Scientist: The target is a STAS/SEC14 domain-containing protein from Nonlabens, possibly just one domain of it: MIKLIAVENPEILAFKVIQELEKDDVDWLIERIAKREKRQDESVLLYVEFEDFGELTITRIWDHFKMLLNHIMELLATVKKIAVVTSNISLREKLSMEFKIVPKIAFNSFDLHEKDVAADWLVKEK

The starting design is a 67-residue minibinder: SAFREIEIPRVDDDEAIEELEALVAEAREQGSRSELLSIRNIYLDEFDEDDPEQKAEVERIVDAALA

How do they meet?

Colleague: The structures and binding effects here are a model's plausible guesses, not measurements. The binder's first strand pairs with the target's edge strand, Arg4 and Ile6 making backbone hydrogen bonds to target Ala6 and Leu4. Binder Phe3 rests on target Ile5, Val7, Tyr47 and Ala119, while binder Glu5 and Glu7 form salt bridges with target Lys16 and Lys3. The binder's second helix runs alongside, presenting Asp45 to target Arg36 and Arg39, and Glu46 to target Arg32.

Scientist: What does I8F/E49R do to the binder?

Colleague: It is predicted to be severely damaging. In the starting design, loop residue Ile8 lies against target Trp28, and Glu49, in another loop, grazes target Lys38. A bulky ring and a positive charge near lysine could each be a problem, but the variant has no reliable pose to examine.

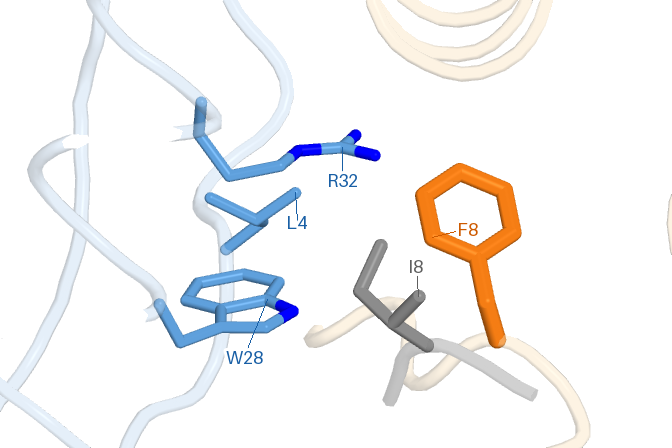
I8F overlaid on the earlier pose near target Leu4, Trp28 and Arg32, with the old side chain gray, the new one orange and target residues blue. Throughout, dashed lines are the polar contacts of just the one model drawn; the text counts only contacts that most of the models share.

Scientist: And E7R/E46R?

Colleague: Expect a much weaker binder. These glutamates pair with target Lys3 and Arg32, so arginines would presumably turn attraction into repulsion. The model cannot place this variant with confidence.

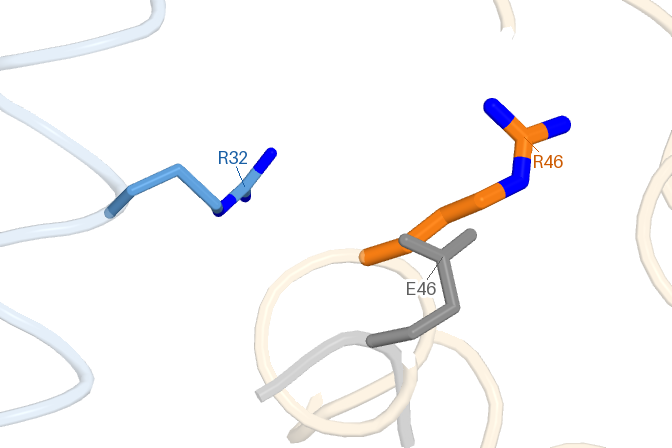
E46R beside target Arg32.

Scientist: How does I8N/S38Y fare?

Colleague: It is computed to be unfavorable, and its placement is uncertain. Asparagine offers target Trp28 less nonpolar surface than isoleucine does. Binder Ser38 nestles against target Ala6 and Val7 and hydrogen-bonds to the Glu8 backbone, where tyrosine may be too large.

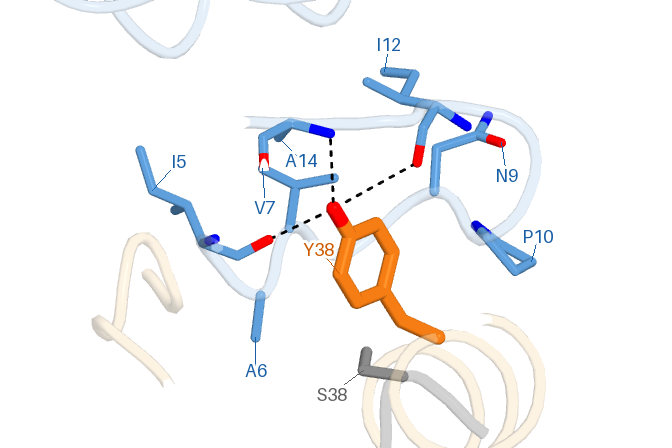
S38Y near target Ala6, Val7 and Pro10.

Scientist: What about L44K/E49R?

Colleague: The pair is predicted to be very harmful, leaving no dependable pose. Binder Leu44, on the second helix, leans on target Arg39, and Glu49 is near target Lys38. Both edits add positive charge by a basic patch, a likely source of repulsion.

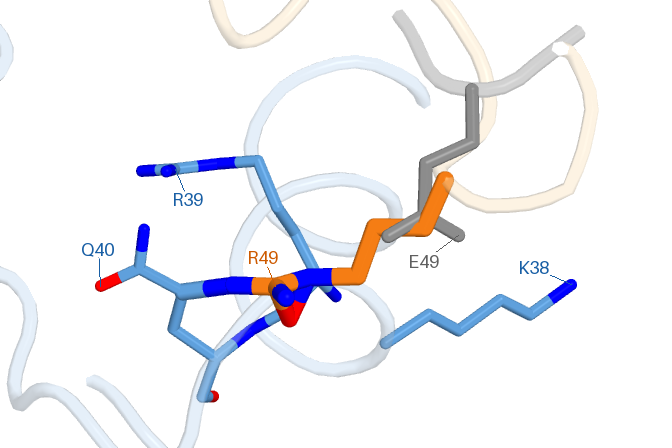
E49R near target Lys38, Arg39 and Gln40.

Scientist: Suppose the edits are I8V/D45E.

Colleague: That variant is expected to be a weaker binder. Valine shortens the side chain against target Trp28, and glutamate lengthens the one bridging target Arg36 and Arg39. Both preserve the chemistry, but no trustworthy pose emerges, and either could be responsible.

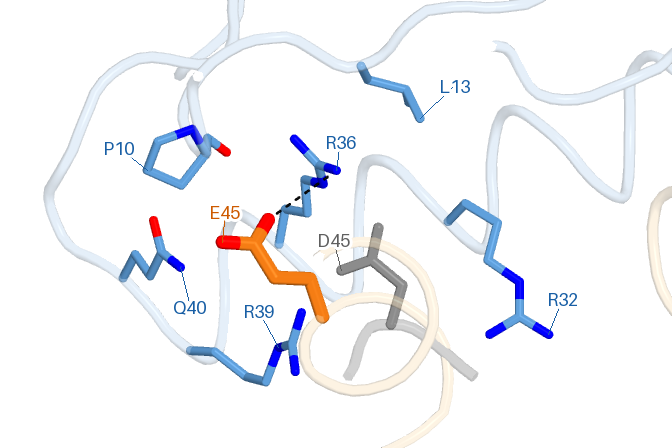
D45E among target Arg32, Arg36 and Arg39.

Scientist: What happens with A2R?

Colleague: It is predicted to be highly advantageous and becomes the current lead. Binder Ala2, in the opening loop, only brushes target Ala6, and arginine only brushes Ala6, Val7 and Glu8. Elsewhere, binder Phe3 gains target Lys115 and Asp116, and Ile8 gains target Ile2, though Ser38 loses its packing against target Val7. Attraction to target Glu8 or better seating of the strand might help, but no firm contact at position 2 explains the gain.

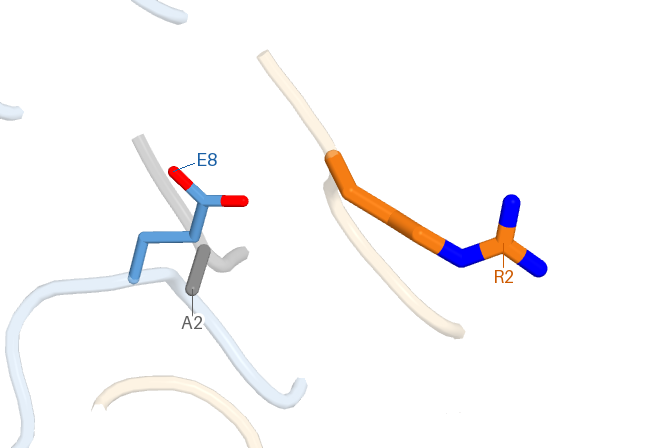
A2R near target Glu8, with the old binder overlaid on the new pose.

Scientist: With Arg2 in place, what does L37Y do?

Colleague: It is predicted to be harmful. In the current lead, Leu37 on the second helix sits against target Pro10. Tyrosine gives that up and merely skims target Val7 and Glu8, suggesting that leucine fits this loop better.

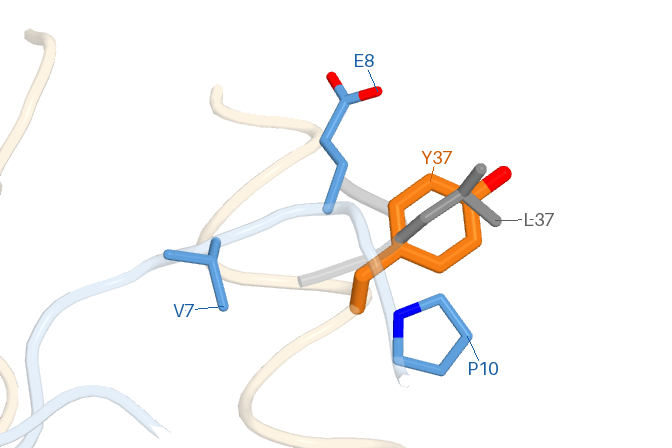
L37Y beside target Val7, Glu8 and Pro10.

Scientist: And P9K?

Colleague: It is computed to be unfavorable. Binder Pro9 hardly reaches target Leu4, and lysine finds no lasting partner. Meanwhile, binder Glu7 loses its salt bridge to target Lys3, and Ile8 leaves target Ile2 and Trp28. Proline's rigidity may hold this loop in position.

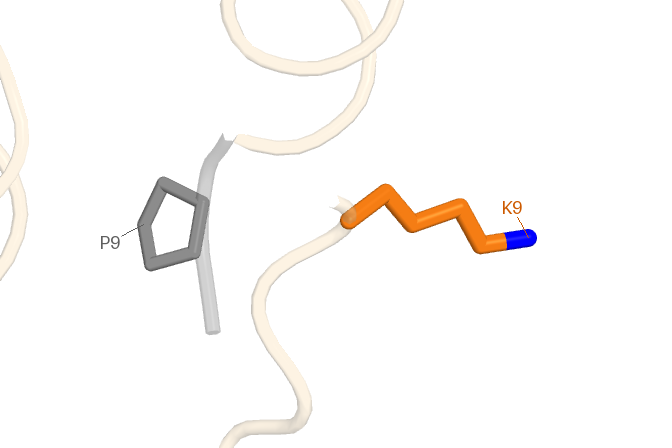
P9K with the old binder overlaid on the new pose, and no target residue near enough to draw.

Scientist: Where does E5L/E49D come out?

Colleague: It is expected to be a far weaker binder, with no credible pose. Binder Glu5, on the paired strand, bridges target Lys3 and Lys16. Leucine would relieve its closeness to the target's own Glu49, but forfeit both salt bridges. That seems costlier than shortening binder Glu49 near target Lys38, although the edits aren't separated.

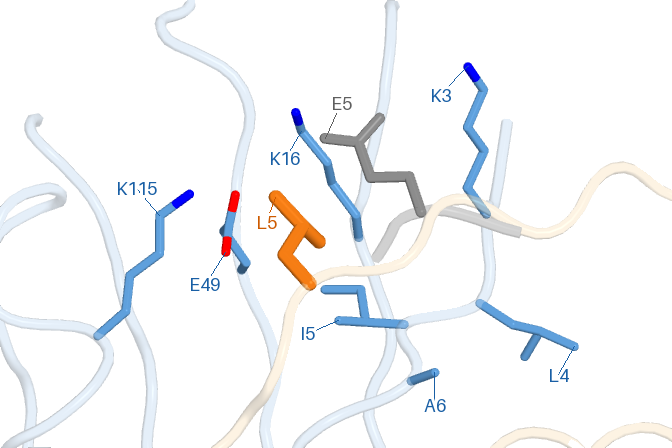
E5L overlaid on the earlier pose, near target Lys3, Lys16 and Glu49.

Scientist: How about F3M/L37V?

Colleague: The combination is predicted to be very damaging. Methionine keeps most of Phe3's partners but drops target Asp116, while valine trades target Pro10 for Glu8. Binder Ile6 and Ile8 also lose packing, although Arg10 picks up target Asp25 and Trp28. A flexible chain replacing a ring, alongside a shortened leucine, may seat the binder less well.

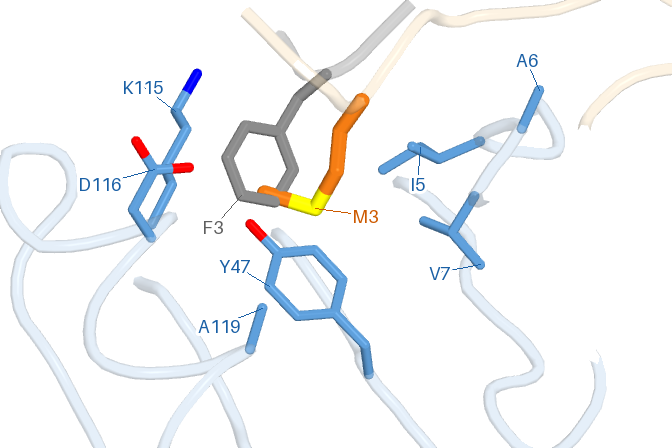
F3M among target Ile5, Val7, Tyr47, Lys115, Asp116 and Ala119.

Scientist: What comes of S34A/D45E?

Colleague: It is computed to be strongly unfavorable. Binder position 34, on the second helix, shifts from target Glu8 to Ala6 and Val7. Glu45 keeps its arginine partners and adds a salt bridge to target Arg32, while Glu46 gains one to target Lys35. However, binder Leu37 and Asn41 let go of target Pro10, and Glu5 loses target Lys3. The extra salt bridges seem to come with a displaced helix.

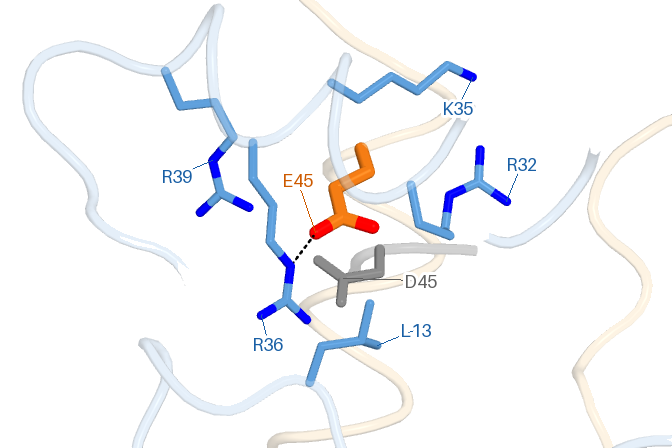
D45E near target Arg32, Lys35, Arg36 and Arg39.

Scientist: And S34A/D48P?

Colleague: That is predicted to be very harmful, which the contacts don't explain. Alanine touches target Glu8 just as serine does, and neither residue at binder loop position 48 holds on to the target. The cost could lie in the lost hydroxyl or in proline constraining the backbone.

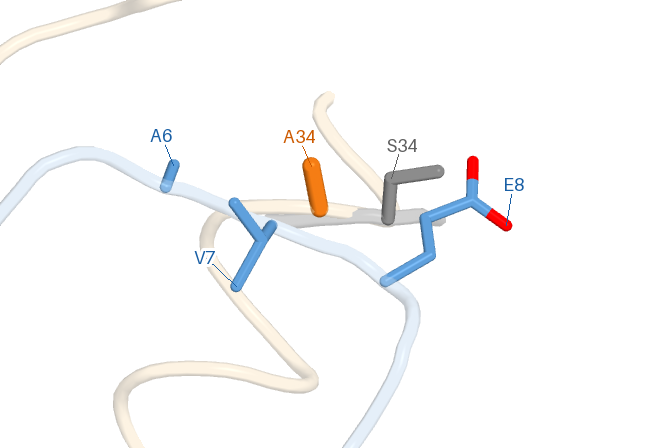
S34A near target Ala6, Val7 and Glu8, with the old binder overlaid on the new pose.

Scientist: What about D45E by itself?

Colleague: Alone, it is predicted to be severely damaging. Binder Asp45 bridges target Arg36 and Arg39, whereas the glutamate variant has no convincing pose. The charge is identical, so the extra methylene probably matters.

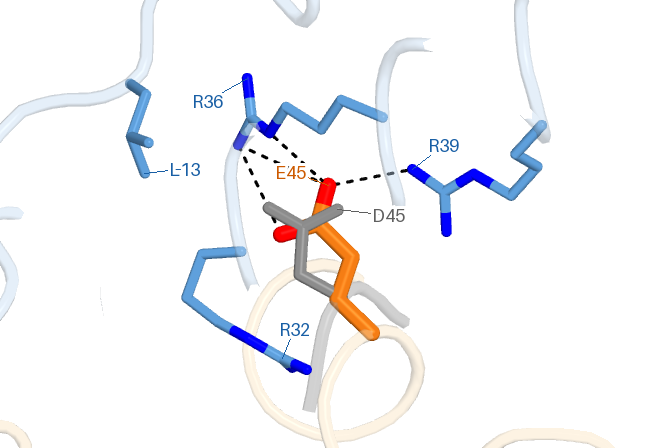
D45E beside target Leu13, Arg32, Arg36 and Arg39.

Scientist: And combined as E7D/D45E?

Colleague: This is expected to be a much weaker binder. The shorter Asp7 loses the salt bridge to target Lys3. Glu45 still bridges target Arg36 and Arg39 and adds a backbone hydrogen bond with Lys35. Yet binder Leu44 leaves target Arg39, Arg40 comes close to that like charge, and Ile6 slips off target Leu4. Reach may matter at both positions, though D45E alone could account for the decline.

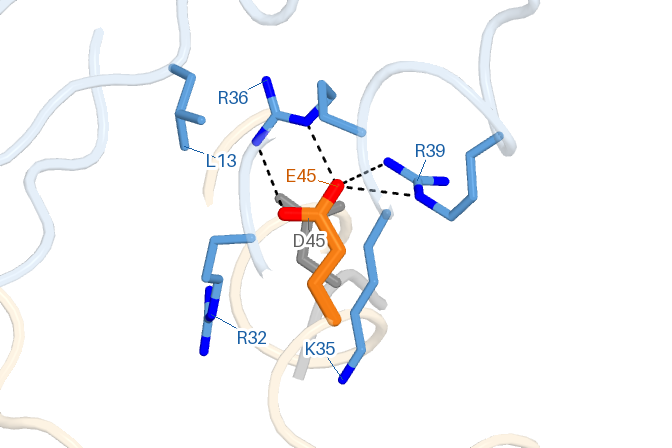
D45E with target Lys35, Arg36 and Arg39.

Scientist: What does R2K/I8K give?

Colleague: It is predicted to be helpful, and it takes over as the current lead. Lys2 skims target Ala6, Val7 and Glu8 as arginine does. Lys8 retains isoleucine's contacts with target Ile2 and Trp28 but not Leu4, and binder Ile42 loses target Ala6. Lysine can lay its hydrocarbon stem on a ring while keeping its charge exposed, but these contacts don't show why the pair helps.

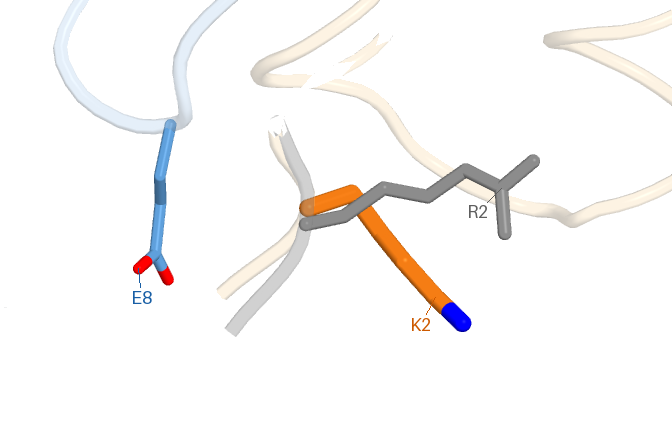
R2K near target Glu8.

Scientist: With both lysines present, how does D45E do?

Colleague: The edit is computed to be highly unfavorable. Glu45 keeps the salt bridges to target Arg36 and Arg39 and also reaches Arg32 and Lys35, while binder Lys8 gains a salt bridge to target Asp25. But binder Leu37 and Asn41 lose target Pro10, and Glu5 loses target Lys3. The longer acid apparently disturbs the wider fit.

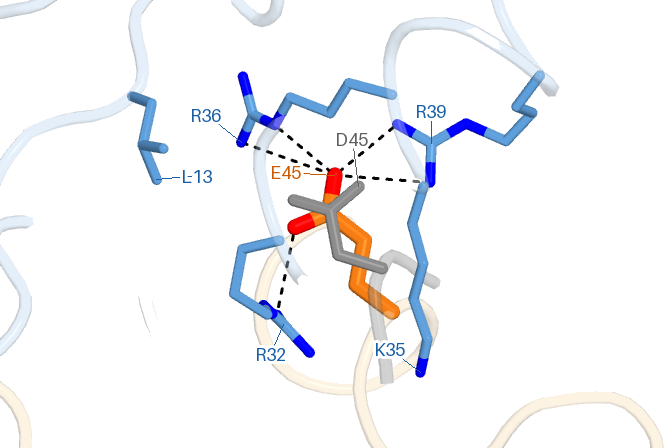
D45E facing target Arg32, Lys35, Arg36 and Arg39.

Scientist: What about I42Q?

Colleague: It is predicted to be very harmful. Binder Ile42, on the second helix, presses against target Leu4. Glutamine keeps that contact and hydrogen-bonds to the backbone of target Ile5 and Ala14, with a further backbone bond involving Arg32. Binder Pro9 gains target Leu4, while Glu7 loses packing with target Lys3. The new bonds may not repay the cost of taking an amide out of water.

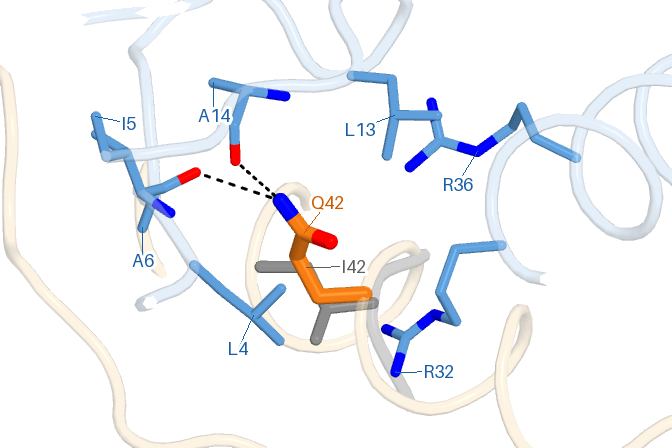
I42Q among target Leu4, Ile5, Ala14 and Arg32.

Scientist: And K8I?

Colleague: Restoring isoleucine is predicted to be strongly damaging. It touches target Leu4 instead of Ile2 and Trp28, while binder Arg10 moves onto target Trp28 and Asp25, and Ile42 regains target Ala6. Since Lys2 is unchanged, this isolates a predicted benefit of Lys8 in this background, perhaps because its long, charged side chain suits the surface around Trp28.

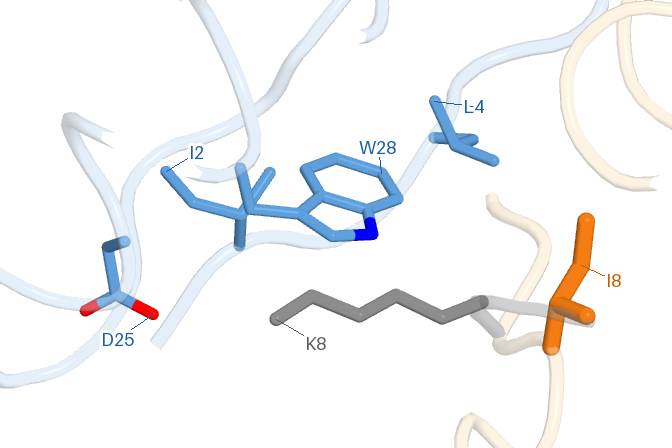
K8I near target Ile2, Leu4, Asp25 and Trp28.

Scientist: Which design comes out best overall?

Colleague: The one carrying A2K/I8K relative to the start. It has a confidently modelled interface and is expected to be a much stronger binder: SKFREIEKPRVDDDEAIEELEALVAEAREQGSRSELLSIRNIYLDEFDEDDPEQKAEVERIVDAALA

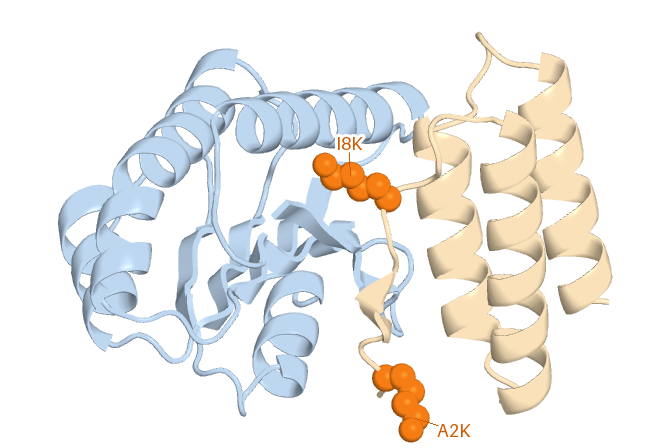
The whole final complex, with the target pale blue, the binder pale orange and side chains that differ from the start as orange spheres.

Scientist: So what does this target want from a binder?

Colleague: The predictions favor a strand paired through binder positions 4 and 6, with Phe3 on the patch around target Tyr47 and glutamates at 5 and 7 facing target Lys3 and Lys16. They favor a long basic residue at 2, lysine at 8 against target Trp28, and proline at 9. On the helix, they prefer Leu37 against target Pro10, nonpolar Ile42 against target Leu4, and the short Asp45 at target Arg36 and Arg39. Binder Asn41 supplies hydrogen bonds to target Pro10 and Arg39.

Support for keeping binder Phe3, Glu5, Glu7, Ser34, Ser38, Leu44 and Glu46 is less direct, since they change only in paired edits. The predictions argue against positive charges facing the target's basic helix, tyrosine at 37, glutamine at 42 and glutamate at 45, even where an edit adds hydrogen bonds or salt bridges.